# Nanobody design against a type III secretion protein from Pseudomonas tolaasii

Target sequence: MNDALAWARWWAFPWLTAHADWGRFSPETLYRSHHVSASAMLGISPCLAPPLSTAVLRLTQVSEQALDRALTLVDYISHNTAASFLPEDEQLWCRRFSKALPPNTLPLYDDAALHLLRLWVEPATWQRLRLRFARQRVLDLEKNERFFHDTHIRLDTLWQAVVWRITTLPTNGTPTDSNSLDTDDVMPSKT

Starting nanobody, numbered sequentially along the chain: EVQLVESGGGLVQPGGSLRLSCAASGRTSSIIRYGWFRQAPGKGRELVASIRADEPITYYPDSVEGRFTISRDNAKRMVYLQMNSLRAEDTAVYYCAALVKLEGGLEREYWGQGTQVTVSS

Here is the predicted structure of the unmutated complex.
């Protein structure tokens, strides 16, 4: 199993898979030109990797399309918006999930799903995970301090379920095993 | 205050291709996503493709994946839907839509008038 190795590699060198807006880095740049400068330039503080989070690791590995889909699902679940830009089966899944969470627990803000992602993970993890998104989008997000005070949403349950959905249900046929996915049990059992 | 006008619909035989166009005007700088939707008689409106306005990140439901391709040209304010391998069940009115970001994180959907696509032998 490569998850532990992939986690360690991502933690050490998150800029190698970063969104292009953060600049392009090569392994040779890291050894030869200014490894410390790369970390400082990206706002990354050195620290030991925390225990593997499979859900976070998957978010570092999925396509930009899947990542955007995950954020769209979280937006729909958390704000109860009528987002026609989701397929009907995903709208239904989101509505069933929303019934299991307290409604309207956060105010509606620009880029709310990305704020919820930042709130879900530890600060050191955020310093690295944010590189998956366009740089100006992250800078705009980080100017808004108002999201820190309201954390009663079950964020871990939310993100585990959404990541599970975007990584295990690529096509139709049988959406899920019906006896395991009605509410908080929409995730793999490793939580 | 976004206006959308579709064109390119028509009659086509099964297995054929058709390209829809959507011209956007007005305050298009506030658009965050474009989408193509369709509505068959007696059915609800469903999403068939979307694309982000700021990045070429797309989405397709399984029913059209591999057959339909959304694209855009921001300089010309145009959105396109290339439909290949058309089937009778693709018969519908097709709508161009834009998702617009408003203040305070609110979003508004703007819709075109629709263009008819009929797949019939």
């Amino acid at each position: 199993m490569n998850d532990a190795l992939a986690w360690a590699r991502w933690w050490a060198f998150p800029w190698l898979t970063a969104h292009a807006d953060w600049g392009r880095f090569s392994p040779e740049t890291l050894y030869r030109s200014h490894h410390v400068s790369a970390s400082a330039m990206l706002g990354i503080s050195p620290c030991l990797a925390p225990p593997l989070s499979t859900a976070v690791l998957r978010l570092t590995q999925v396509s930009e399309q899947a990542l955007d889909r995950a954020l769209t699902l979280v937006d729909y679940i958390s704000h109860n918006t009528a987002a026609s830009f989701l397929p009907e089966d995903e709208q239904l899944w989101c509505r069933r999930f929303s019934k299991a969470l307290p409604p309207n627990t956060l105010p509606l803000y620009d880029d709310a799903a990305l704020h919820l992602l930042r709130l879900w993970v530890e600060p050191a993890t955020w310093q690295r995970l944010r590189l998956r998104f366009a740089r100006q989008r992250v800078l705009d997000l980080e100017k808004n301090e108002r999201f820190f005070h309201d954390t009663h949403i079950r964020l871990d349950t939310l993100w585990q379920a959404v990541v599970w959905r975007i990584t295990t249900l690529p096509t139709n046929g049988t959406p899920t095993d019906s006896n395991s996915l009605d509410t908080d049990d929409v995730m793999p059992s490793k939580t | 205050e976004v206006q959308l006008v579709e064109s390119g619909g028509g009659l086509v035989q099964p297995g054929g291709s058709l390209r829809l166009s959507c011209a956007a005007s007005g305050r298009t700088s506030s658009i965050i996503r474009y989408g193509w939707f369709r509505q068959a008689p007696g059915k609800g409106r469903e999403l068939v493709a979307s694309i982000r306005a700021d990045e070429p990140i797309t989405y397709y439901p399984d029913s059209v994946e591999g057959r339909f391709t959304i694209s855009r040209d921001n300089a010309k304010r145009m959105v396109y839907l290339q439909m290949n391998s058309l089937r009778a069940e693709d018969t519908a009115v097709y709508y161009c839509a834009a998702l617009v970001k408003l203040e305070g994180g609110l979003e508004r959907e703007y819709w075109g008038q629709g263009t008819q696509v009929t797949v019939s032998s």

All structures and binding outcomes here were predicted by computation, with no affinity measurements behind them.

## The binder's arginines and the CDR3 loop

R33F in CDR1, combined with G105F in CDR3, made the nanobody much less likely to bind, by the model. In the starting design, which served as the first reference, R33 formed a salt bridge with target D68, hydrogen-bonded to target T72 and lay against target F85. The backbone of G105 hydrogen-bonded to target D110. Phenylalanine cannot replace the arginine's polar bonds, and it adds bulk where glycine had none. The variant could not be placed reliably on the target, and either change may have been responsible.

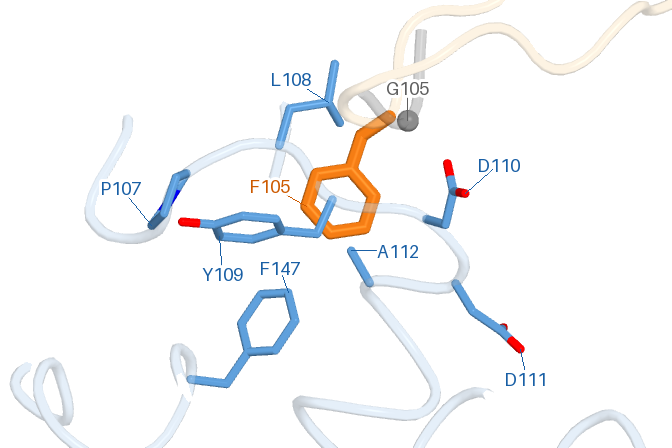
G105F overlaid on the reference pose near target L108, Y109 and D110, with the old residue in gray, the new one in orange and target residues in blue. Throughout, dashed lines are the polar contacts of just the one model drawn; the discussion ignores those that don't recur across predictions.

R52K in CDR2 was expected to hurt. R52 made a second salt bridge to target D68 while sitting near the like charge of target R137. Lysine kept the positive charge, yet the model found no dependable binding position. This suggested that the reach or hydrogen-bonding geometry of arginine's guanidinium group mattered as well.

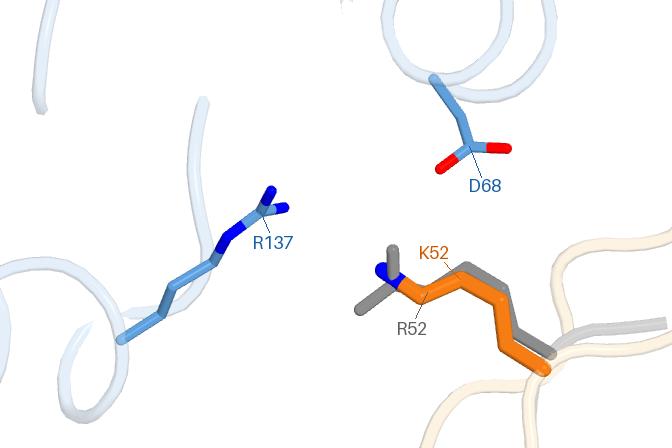
R52K shown with target D68 and R137.

Pairing Y59N in CDR2 with G105L sharply lowered the predicted likelihood of binding. The ring of Y59 had rested on target P87, a contact that the smaller, polar asparagine would struggle to reproduce. Leucine may also have disturbed the backbone bond from G105 to target D110. The resulting complex was too uncertain to distinguish these possibilities.

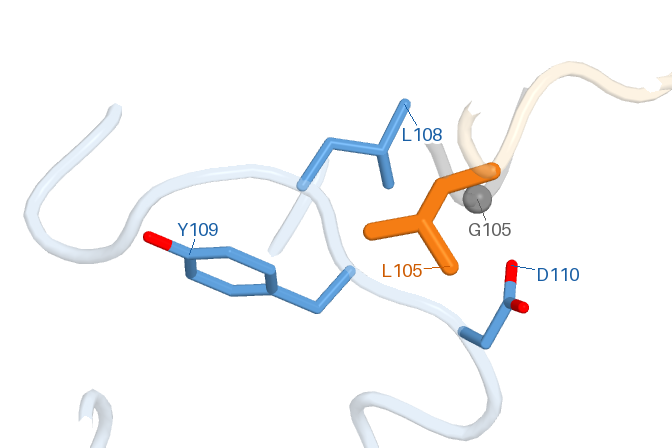
G105L superimposed on the reference pose beside target L108, Y109 and D110.

A variant with R33K and G105F was also expected to hurt badly, and its placement was unresolved. Lysine could in principle pair with target D68, but might not reach target T72 at the same time. All three variants that replaced G105 fared poorly, consistent with a need for a small, flexible residue there. Each carried a second change, however, so the glycine's role remained unproven.

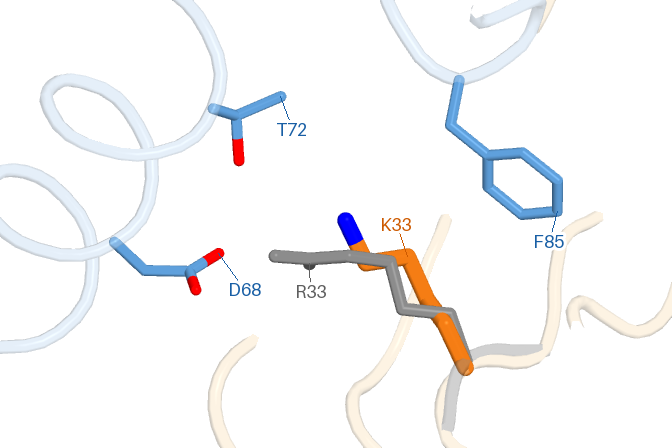
R33K laid onto the reference pose with target D68, T72 and F85.

## CDR3 and the surroundings of target F85

E103P left the predicted chance of binding about where it was. Neither residue at this CDR3 position made a lasting contact with the target. The loop apparently tolerated both the lost charge and the stiffer backbone, but the change was not kept.

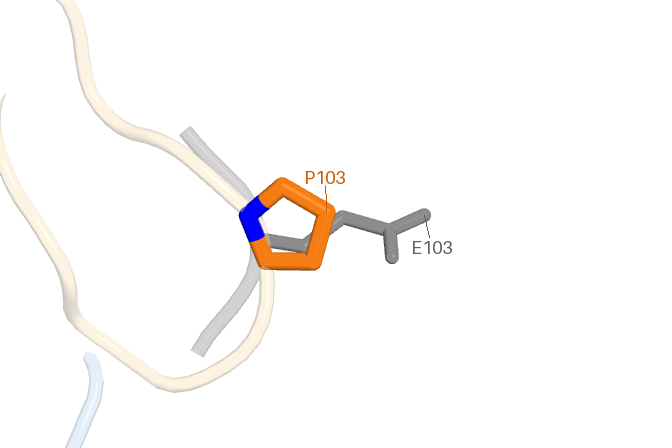
E103P, with no target residue near enough to be drawn.

With A97P, at the base of CDR3, the binder was less likely to bind, by the model. Alanine and proline both packed against target F85, so the contacts did not explain the decline. Proline lacks a backbone NH and may have strained the strand leading into the loop.

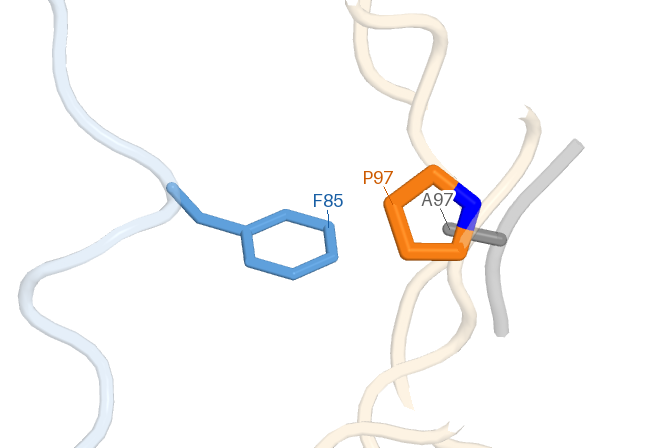
A97P beside target F85.

Y34F in CDR1 together with L106P in CDR3 was expected to help, and this variant became the reference. Binder residue 34 only grazed target F85, with or without its hydroxyl group, and P106 packed on target L108 as the leucine had. With these contacts unchanged, the reason was unclear. Proline might have held CDR3 in a favorable shape, but neither change was tested alone.

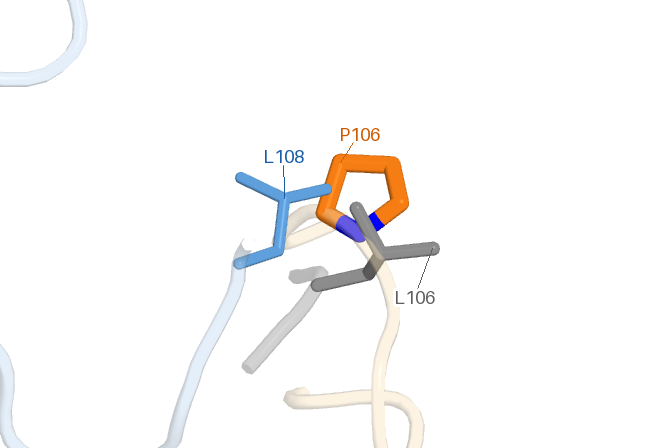
L106P next to target L108.

I32Y in CDR1 made no appreciable difference to predicted binding. The isoleucine had no steady partner, and the tyrosine merely brushed target D68. Elsewhere, binder F37 and E109 both lost their packing on target S84, and E109 lost a hydrogen bond to it. The reference retained I32.

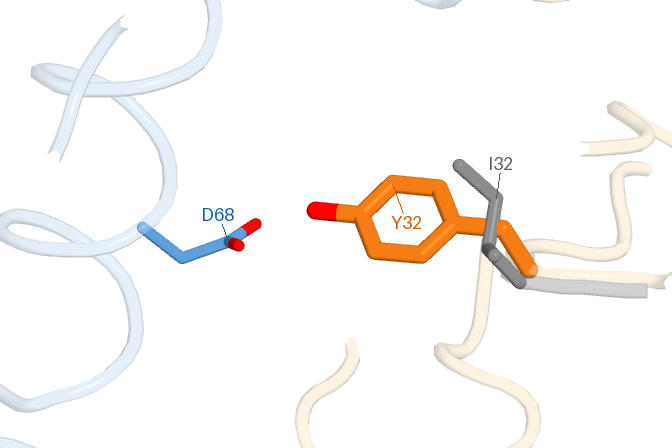
I32Y near target D68.

The model judged the CDR2 variant S50A far less likely to bind. S50 had packed against target F85, and without its hydroxyl group no trustworthy complex emerged. Although alanine is more hydrophobic, the serine may have fitted the space better or supported the binder's local structure through hydrogen bonding.

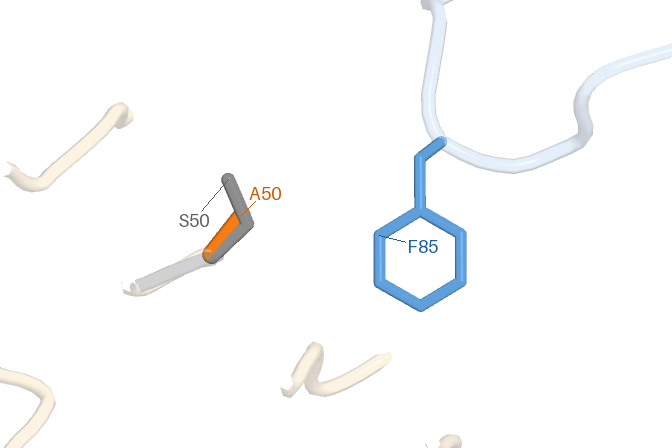
S50A overlaid on the reference pose at target F85.

F34P was expected to do severe harm. Binder F34 had only a glancing contact with target F85, yet the variant's position on the target became uncertain. A plausible cause lay within the nanobody, where proline could have disrupted the strand that also presented the neighboring R33.

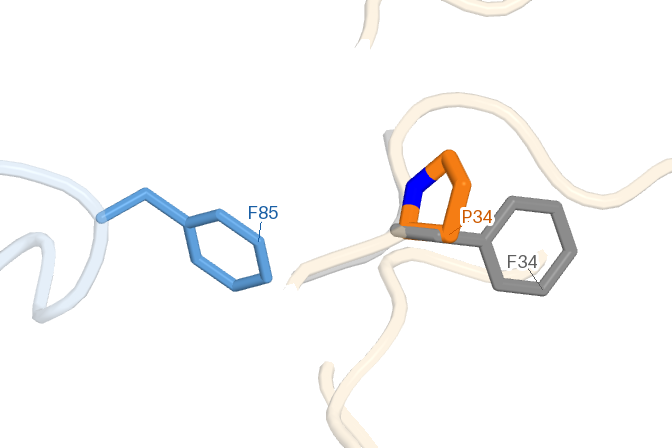
F34P superimposed on the reference pose near target F85.

## Charged and polar contacts

R52P left the nanobody much less likely to bind in the prediction, with no well-defined docking position. The arginine had both packed against target D68 and formed a salt bridge with it. Proline removed that charge and reach, and may have distorted CDR2 too. Together with the lysine result, this pointed to a preference for arginine, despite the nearby target R137.

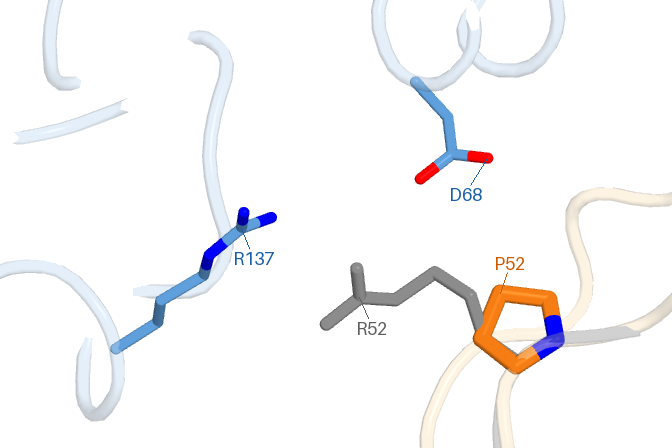
R52P laid onto the reference pose with target D68 and R137.

E107K in CDR3 made binding more likely, by the model, and was carried into the new reference. The glutamate had sat close to target D75, putting two negative charges together. Lysine formed a salt bridge with that aspartate and also packed on target T81. Turning repulsion into attraction probably explained the gain, which came even though binder E109 lost its packing on target S84.

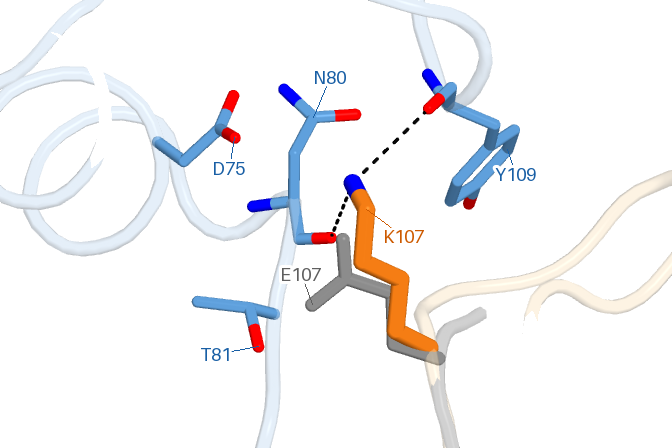
E107K among target D75, N80, T81 and Y109.

Shortening a CDR2 side chain with E55D was expected to hurt. Aspartate preserved the hydrogen bond to target H19 and remained near the like charge of target E64, but it no longer packed against the histidine. Glutamate's extra methylene seemed to supply useful contact, so E55 stayed.

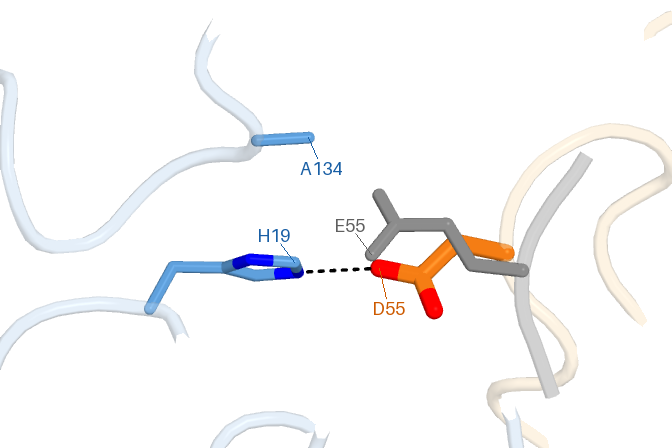
E55D shown with target H19 and A134.

The same shortening in CDR3, E109D, was expected to help. In the reference, E109 packed on target A83 and hydrogen-bonded to the backbone of target S84. D109 instead packed on target A82 and hydrogen-bonded to the serine's side chain. Binder K107 also gained a backbone-to-backbone hydrogen bond with target A82. The shorter acid may have let CDR3 settle more closely along this target loop, and the variant took over as the reference.

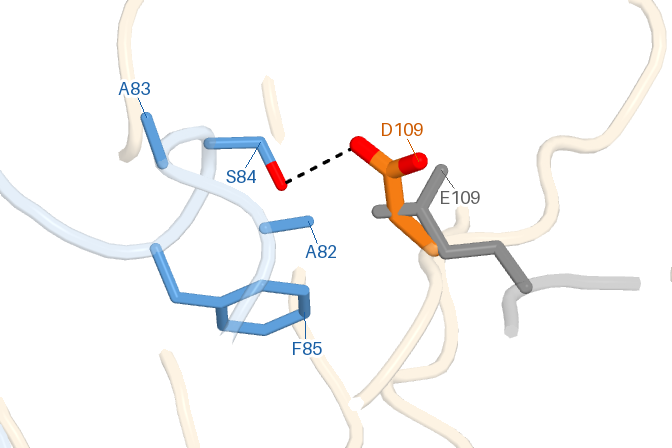
E109D alongside target A82, A83, S84 and F85.

## Side chains of CDR1 and CDR2

F34M was predicted to be roughly neutral and was not adopted. Methionine, like phenylalanine, made only marginal contact with target F85. Binder D109 gained packing on target S84, while binder P106 lost the contact it by then had with target Y109. Position 34 thus appeared to accept a large hydrophobic side chain without requiring a ring, although it had not tolerated proline.

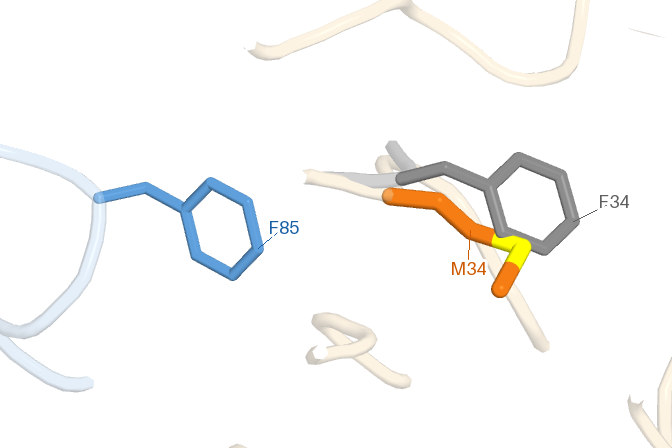
F34M close to target F85.

Combining R33A and R52S made binding far less likely, by the model, which could not settle on an orientation for the complex. These short, uncharged side chains could make neither of the salt bridges to target D68, and alanine could not hydrogen-bond to target T72. The result fitted the idea of D68 as an anchor, though it did not reveal each arginine's share.

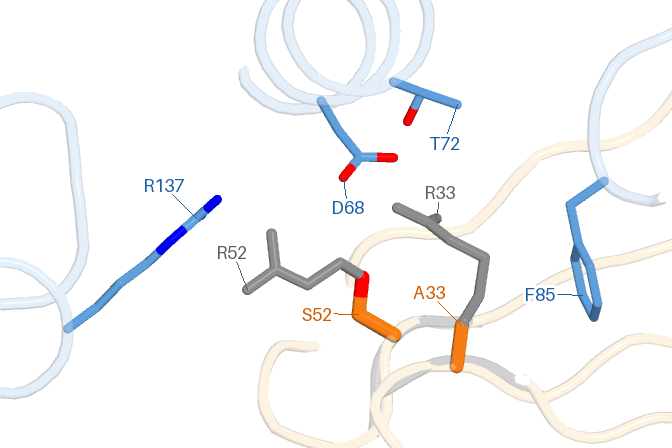
R33A and R52S overlaid on the reference pose with target D68, T72, F85 and R137.

I57F with Y59P, both in CDR2, was expected to hurt greatly. I57 had fitted against target E64, Q65 and D68 on a helix, and Y59 against target P87. Phenylalanine may have been too bulky for the helix surface, while proline removed the tyrosine ring and constrained the backbone. No reliable complex was obtained, and the two effects could not be separated.

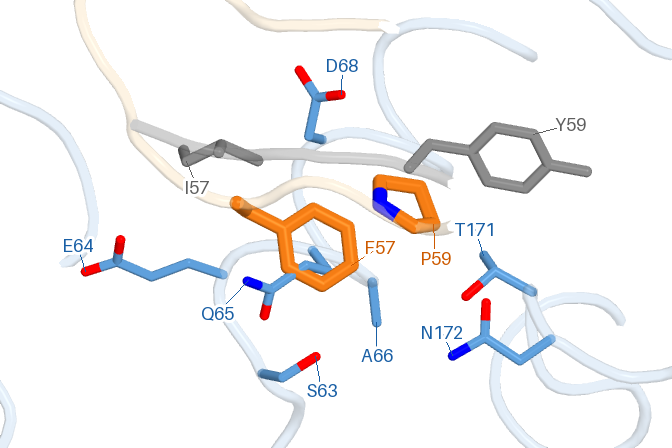
I57F and Y59P superimposed on the reference pose near target E64, Q65 and D68.

## The whole interface

The best design carried Y34F, L106P, E107K and E109D. By the model, it was far more likely to bind than the starting nanobody, and its interface was predicted with confidence.

Final sequence: EVQLVESGGGLVQPGGSLRLSCAASGRTSSIIRFGWFRQAPGKGRELVASIRADEPITYYPDSVEGRFTISRDNAKRMVYLQMNSLRAEDTAVYYCAALVKLEGGPKRDYWGQGTQVTVSS

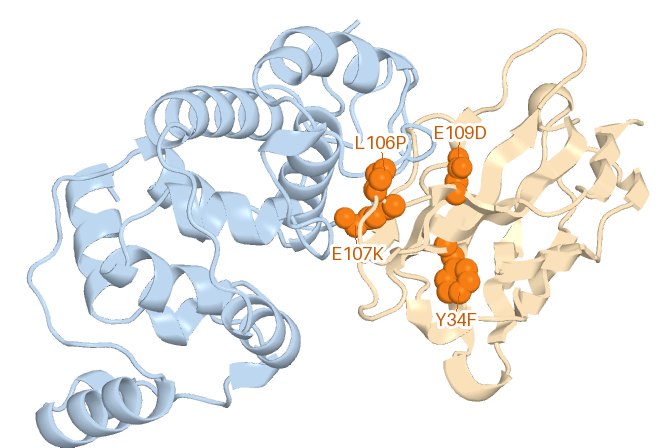
The final complex, with the target in pale blue, the binder in pale orange and side chains that differed from the start as orange spheres.

The predictions favored a binder that surrounded target F85 and met the target's D68 and D75 with positive charges. Binder R33, F37, L47, S50, A97 and L99 packed around F85, with serine preferred to alanine at 50 and alanine to proline at 97. Binder R33 and R52 both paired with D68, and arginine was preferred to lysine at 52. Elsewhere in CDR2, the longer acid suited position 55 against target H19. I57 and Y59 supplied hydrophobic packing, although they were only replaced in paired changes.

In CDR3, the model favored lysine at 107, which paired with target D75 and made backbone hydrogen bonds to target N80 and A82. It preferred the shorter acid at 109, beside target S84, on which framework residues F37 and W111 also packed. Binder P106 ended up against target N80 and Y109, though its own benefit was never isolated.

The predictions argued against an acid at binder position 107, against proline at 34, 52 or 97, and against giving up the arginines facing target D68. More tentatively, they also disfavored a bulky replacement for binder G105.